Client: How does a binder grip a site made largely of charged and polar side chains, many of them on loops? The target is ribosome hibernation promoting factor from Chloroflexota.

Target sequence: MEVSISARNMEVTPRLREYVESKVGKLDRYLSSIDDARVDLRVEQTRSAEHRQVAQLTVRSGGTILRAEVRTGDMFASIDAVLDKTYRQIERFKGKRRDRRQAAGEERPAEEPEDEAMGEIVRVKRFEVRPMSPAEAVEQMELLGHLFFVFVNSEEGAVNVVYKRHDGNYGLLAPEYA

Starting minibinder, 73 residues: SEYARIDELAAQGRNEEAAAIVRSMLAREDSPYVRAELEYMLQKIENPDLTPAQKKKLGLEYQERVEEIFAQQ

Predicted complex (target, then binder):
Amino acid sequence: MEVSISARNMEVTPRLREYVESKVGKLDRYLSSIDDARVDLRVEQTRSAEHRQVAQLTVRSGGTILRAEVRTGDMFASIDAVLDKTYRQIERFKGKRRDRRQAAGEERPAEEPEDEAMGEIVRVKRFEVRPMSPAEAVEQMELLGHLFFVFVNSEEGAVNVVYKRHDGNYGLLAPEYA
Amino acid sequence: SEYARIDELAAQGRNEEAAAIVRSMLAREDSPYVRAELEYMLQKIENPDLTPAQKKKLGLEYQERVEEIFAQQ
Repeated sequence: MEVSISARNMEVTPRLREYVESKVGKLDRYLSSIDDARVDLRVEQTRSAEHRQVAQLTVRSGGTILRAEVRTGDMFASIDAVLDKTYRQIERFKGKRRDRRQAAGEERPAEEPEDEAMGEIVRVKRFEVRPMSPAEAVEQMELLGHLFFVFVNSEEGAVNVVYKRHDGNYGLLAPEYA
Repeated sequence: SEYARIDELAAQGRNEEAAAIVRSMLAREDSPYVRAELEYMLQKIENPDLTPAQKKKLGLEYQERVEEIFAQQ
């Protein structure tokens, strides 16, 4: 398993590096199929100092990505907490794989993971997108009862997504090439 | 590593021995980041009976110090 560390707005001390490498390196013992783990550490200037130390852990295993992020006032605490979240995600991931195999054996379905675990891509849909305005796309989304709608924006010639906001208004995602 | 030995000694309740290693490291360390971290470690080793609130306050003070050091660069 390859472990990488990146940092933003902070220095990675020898102790911090050793702590991360030691703690994250043990994930192999728990899930031997991990290809790599990336640790992103950063300091963000938030209103509360108790949320400025951010640790994000991304684990790649086969075609699956598990990601967690924690914010606290202490970077070592954030690393510990993000690892705890990641261990729980790994348990849910392992349970899902076991339950799919055992479903042919007529066992009860496994408990669904809580919303903190990253899921797998379990389905690929291929469909045609049509040119239309964002207003037309909103109408299509509402007609179909969808929470989002993918279309080609006729004025830009690019794929856009409209979606329904929690406040009842709509948002538009207009990606641009880097 | 020295960090692993410090953690081992502290876990065994051998706080004076752990503190001695940290002080030795401080005597030879020039990096402001590493010095601030070693001082924070030493404060925790020398004060094992801190309440959760006191530990949180100490950690916030350390992080403010690190942010100050970063801003000076």

Consultant: Polar groups give up water when an interface covers them, so they need suitable partners in return. All the structures and binding changes here come from a computational model of the interface, not from measurement.

Client: The first step is S1P. Binder Ser1 hydrogen-bonds to target Glu18. Would you call the result a stronger or weaker predicted binder?

Consultant: Weaker, by prediction, so the start remains the template, our best design so far. No reliable pose emerges. Proline lacks serine's hydroxyl and constrains the backbone, either of which might cost the bond to Glu18.

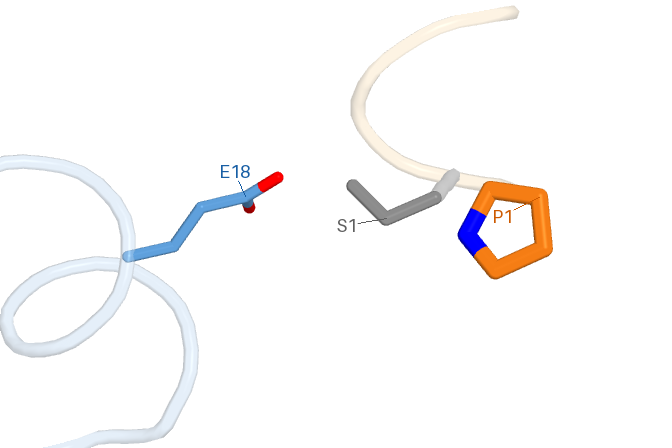
S1P beside target Glu18, with the old side chain gray, the new one orange and target residues blue. These views use one predicted model apiece and draw its polar contacts as dashes; only those that persist from model to model count as bonds in the text.

Client: In binder helix 4, Gln63 rests against target Gln53. For predicted binding, is Q63N an upgrade or a downgrade?

Consultant: A large predicted upgrade, and it becomes the template. Asn63 keeps that contact and adds a hydrogen bond to the backbone of target Gly73. The shorter side chain probably places its amide better. Binder Lys44 also ends up near target Arg15, a pairing of like charges that is apparently tolerated.

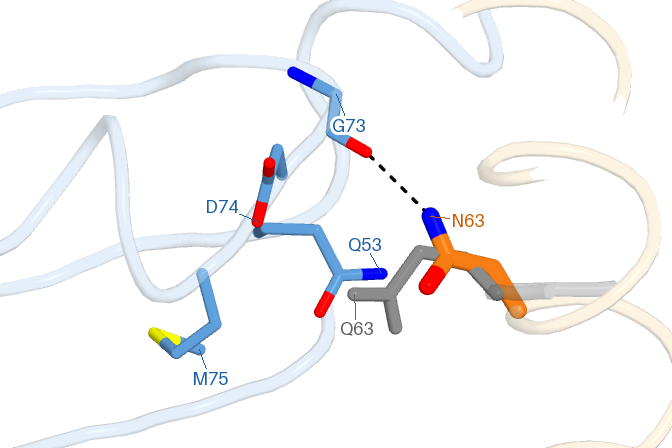
Q63N with target Gln53, Gly73, Asp74 and Met75.

Client: Tyr33, in binder helix 3, lies against target Glu11. Would Y33L be a gain or a loss for modelled binding?

Consultant: A large modelled loss. Leucine touches target Glu11 and Thr13, binder Phe70 also reaches Glu11, and binder Glu67 leaves target Val43. These contacts don't readily explain the drop, though leucine may lack something that tyrosine's long, hydroxyl-tipped side chain supplies.

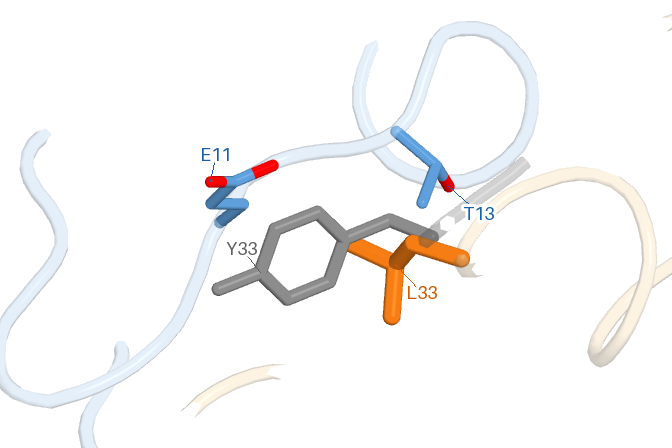
Y33L with target Glu11 and Thr13.

Client: Phe70, in binder helix 4, contacts target Asn9 and Met10. Is F70L expected to bind more weakly than the template, or more strongly?

Consultant: More strongly, the model predicts, making the template Q63N+F70L. Leu70 touches only Asn9, and binder Glu67 leaves target Val43. However, binder Tyr33 now meets target Thr13 and hydrogen-bonds to the backbone of Glu11. A smaller side chain may let that target loop settle against the tyrosine.

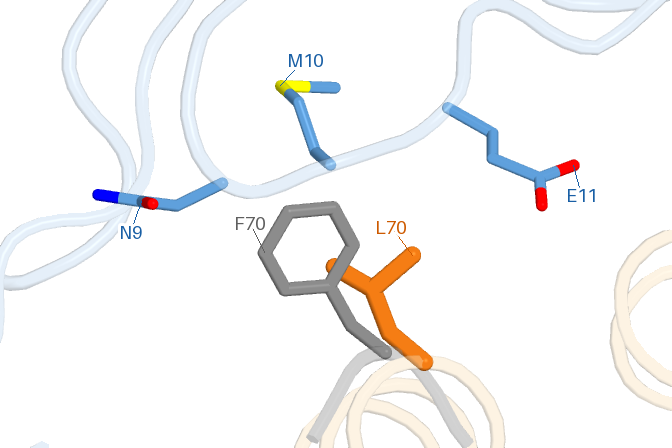
F70L with target Asn9, Met10 and Glu11.

Client: Binder Lys56, in helix 4, lies against target Glu50 and forms a salt bridge with it. Does K56E make a stronger or weaker predicted binder?

Consultant: Much weaker in the prediction, with no dependable pose. Reversing the charge probably turns attraction to Glu50 into repulsion.

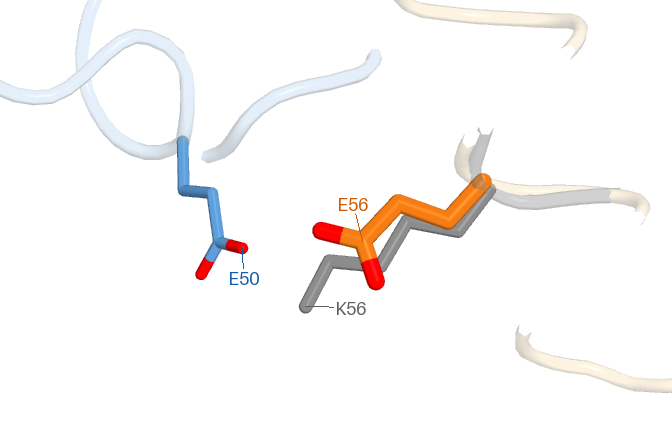
K56E laid onto the template's pose, beside target Glu50.

Client: One turn along, binder Leu60 touches target Ala49. Is L60F an upgrade or a downgrade for computed binding?

Consultant: A steep computed downgrade. The binder shifts, Phe60 finds no lasting target contact, and binder Lys56 loses its packing against target Glu50. The ring may be too bulky for the original arrangement.

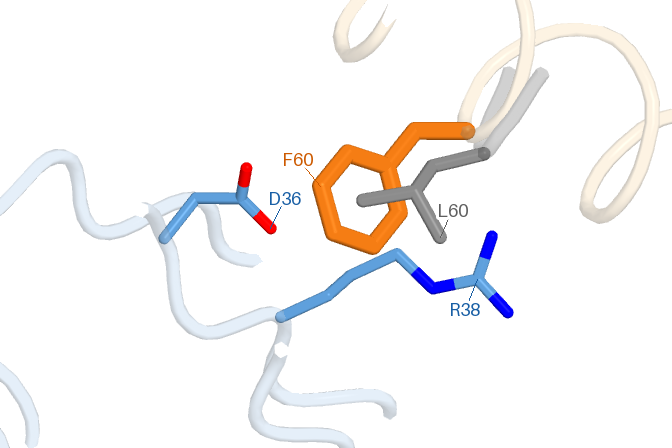
L60F with target Asp36 and Arg38, the old binder laid onto the new pose.

Client: Binder Leu70 sits against target Asn9. Would L70K be a predicted gain or loss for binding?

Consultant: A heavy predicted loss, and the binder's placement becomes uncertain. Both phenylalanine and leucine support a defined pose, so this position seems to prefer a nonpolar group. Lysine might have to shed water without a compensating partner.

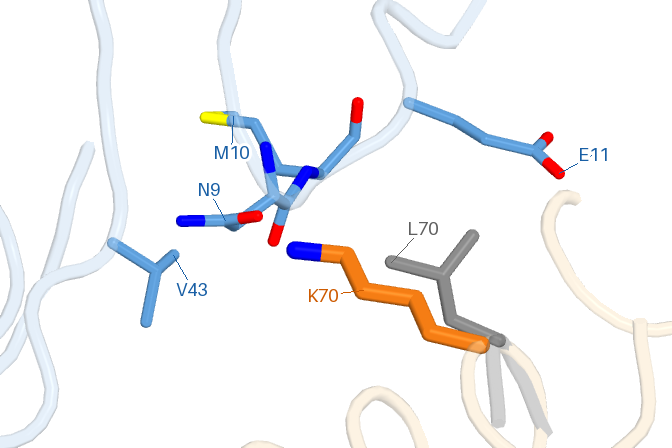
L70K laid onto the template's pose, with target Asn9, Met10, Glu11 and Val43.

Client: Met41, in binder helix 3, leans on target Arg15. Should we expect M41E to bind more weakly than the template, or more strongly?

Consultant: Far more weakly, the model suggests, and it settles on no pose. Glutamate could in principle pair with arginine, but that takes the right geometry. Methionine probably offers nonpolar packing along Arg15, and another acid beside binder Glu37 may crowd negative charges together.

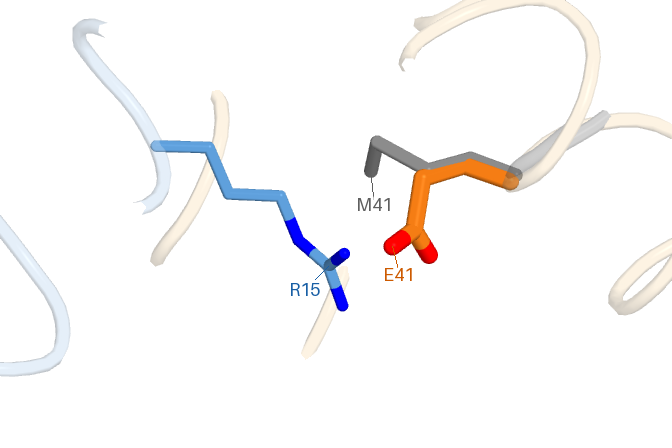
M41E laid onto the template's pose, beside target Arg15.

Client: The binder's terminal Gln73 only grazes target Glu11. With Q73M, would you call the modelled binding stronger or weaker?

Consultant: Much weaker, as modelled. Met73 does pack against Glu11, so the contacts leave the drop unexplained. A polar residue may simply suit a chain end beside an acid better.

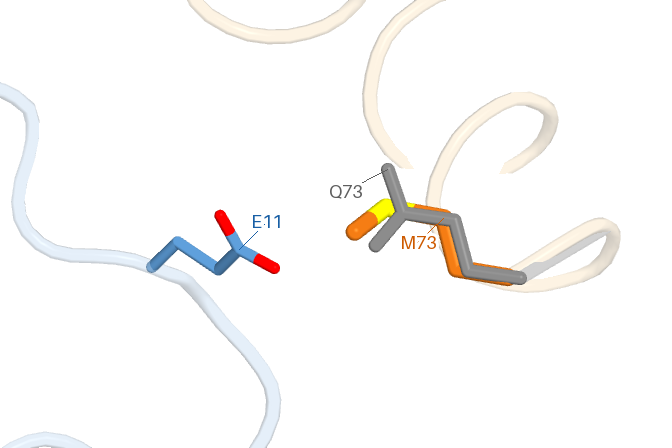
Q73M beside target Glu11.

Client: Binder Asn63 hydrogen-bonds to the backbone of target Gly73. For predicted binding, is N63D an upgrade or a downgrade?

Consultant: A severe predicted downgrade, without a trustworthy pose. Aspartate has nearly the same shape but normally cannot donate a side-chain hydrogen bond. If the partner is Gly73's carbonyl, that bond is lost, and nearby target Asp74 may repel the new charge.

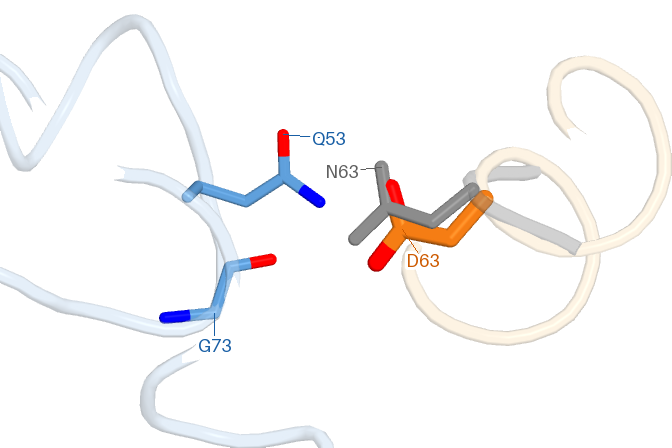
N63D laid onto the template's pose, with target Gln53 and Gly73.

Client: From that same Asn63, bonded to target Gly73, would N63H be a gain or a loss for computed binding?

Consultant: A computed gain, so the template is now Q63H+F70L relative to the start. His63 keeps the backbone bond and packs against target Gln53, although binder Lys56 and Leu60 lose their packing with target Glu50 and Ala49. Histidine probably combines a well-placed donor with a broader contact surface.

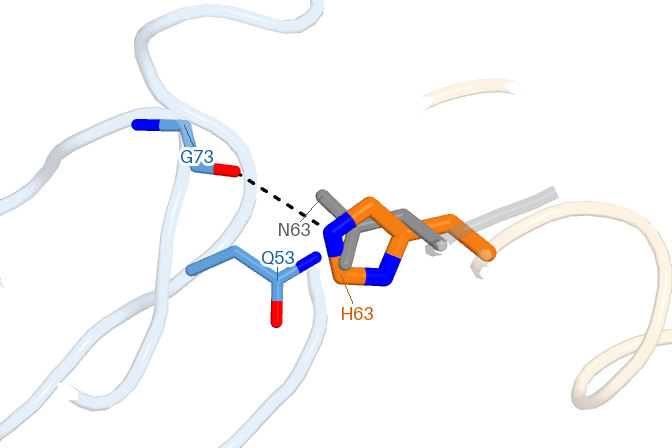
N63H with target Gln53 and Gly73.

Client: Glu67, in binder helix 4, now hydrogen-bonds to target Gln45. Is E67Q predicted to bind more weakly or more strongly?

Consultant: Probably neither; the predictions are roughly equal, and the template keeps Glu67. Gln67 bonds to the backbone of target Asn9 instead. One hydrogen bond seems to substitute for another, suggesting that the charge is dispensable.

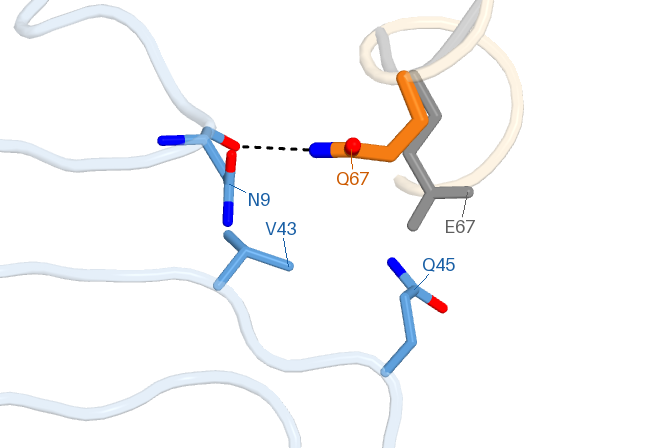
E67Q with target Asn9, Val43 and Gln45.

Client: Glu37, in binder helix 3, hydrogen-bonds to target Thr13 and nestles against both Thr13 and Arg15. Would E37A give a stronger or weaker predicted binder?

Consultant: Much weaker, by prediction, with no clear binding arrangement. Alanine cannot make that side-chain bond and offers little reach, so the mutation probably removes polar recognition and packing together.

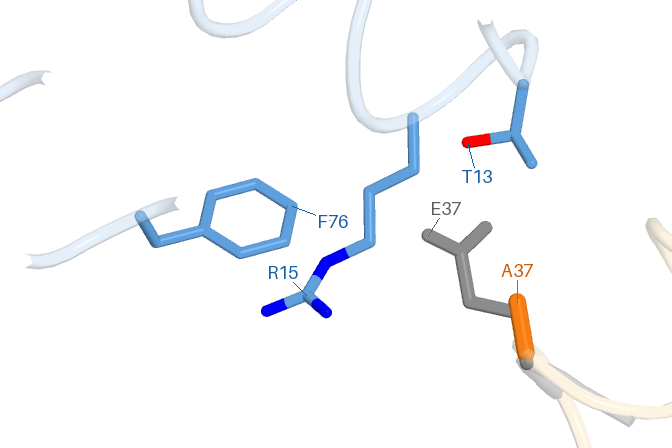
E37A laid onto the template's pose, with target Thr13, Arg15 and Phe76.

Client: Binder Tyr33 now contacts target Met10, Glu11 and Thr13, and bonds to Glu11's backbone. Is Y33F an upgrade or a downgrade for modelled binding?

Consultant: A large modelled downgrade. Phe33 retains only the packing against Glu11, and binder Gln73 loses a hydrogen bond it makes to that residue in this template. Only the hydroxyl is removed, so it likely secures the ring against the loop. That fits the poor showing of leucine, which also lacks it.

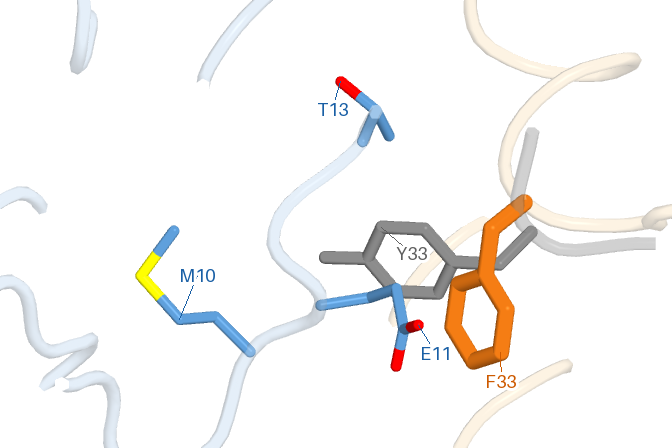
Y33F with target Met10, Glu11 and Thr13.

Client: Tyr3, in binder helix 1, covers target Pro14 and Arg15. Would Y3V be a gain or a loss for predicted binding?

Consultant: A major predicted loss, leaving the pose unresolved. Short, branched valine probably cannot span the surface that tyrosine covers on this target helix.

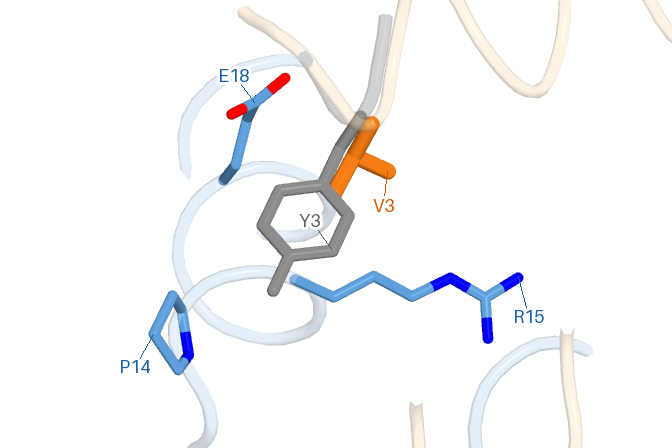
Y3V laid onto the template's pose, with target Pro14, Arg15 and Glu18.

Client: Binder Glu37 still bonds to target Thr13 and touches Arg15. Is E37L expected to bind more weakly than the template, or more strongly?

Consultant: Far more weakly, according to the model, and no convincing pose appears. Leucine supplies bulk that alanine lacks, yet both fare badly. The position likely needs glutamate's polar end, which accepts a hydrogen bond and may complement Arg15's charge.

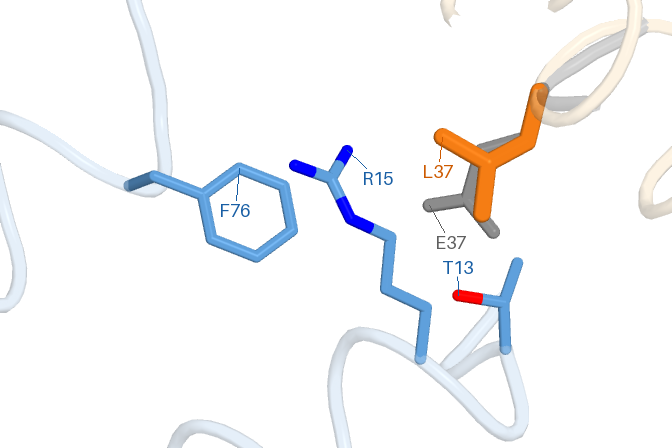
E37L laid onto the template's pose, with target Thr13, Arg15 and Phe76.

Client: Which design comes out best overall?

Consultant: Q63H+F70L, whose predicted binding is far better than the start's.

Its sequence: SEYARIDELAAQGRNEEAAAIVRSMLAREDSPYVRAELEYMLQKIENPDLTPAQKKKLGLEYHERVEEILAQQ

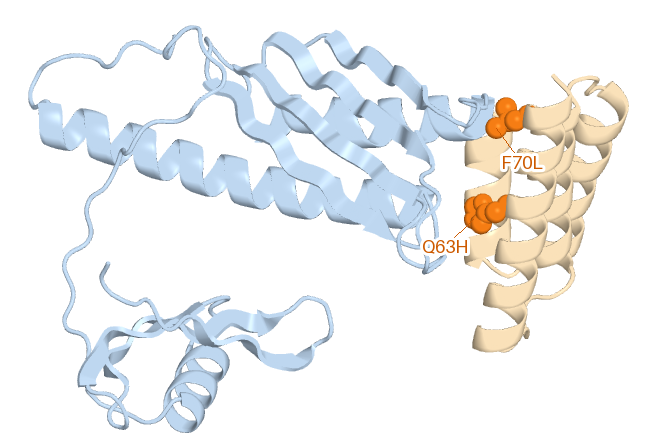
The final complex, with the target pale blue, the binder pale orange and the changed side chains, His63 and Leu70, as orange spheres.

Client: So what does this target want from a binder?

Consultant: The predictions favor precisely placed hydrogen bonds with fitted packing around them. Along the target stretch from Asn9 to Glu18, they favor binder Tyr33 with its hydroxyl, Glu37 bonded to target Thr13, and Ser1 bonded to target Glu18. Around target Arg15, they prefer a broad ring at binder position 3 and nonpolar methionine at 41. Beside target Asn9, leucine is the best residue tried at binder position 70.

Elsewhere, they favor a compact donor at binder position 63 facing the backbone of target Gly73, with histidine ahead of asparagine and glutamine. They also favor binder Lys56 opposite target Glu50, while position 67 accepts either glutamate or glutamine.

On the binder, they argue against acids at 41, 56 and 63, lysine at 70, a bulky ring at 60, proline at 1 and methionine at 73, and against shortening Tyr3 or stripping the polar ends from Tyr33 and Glu37.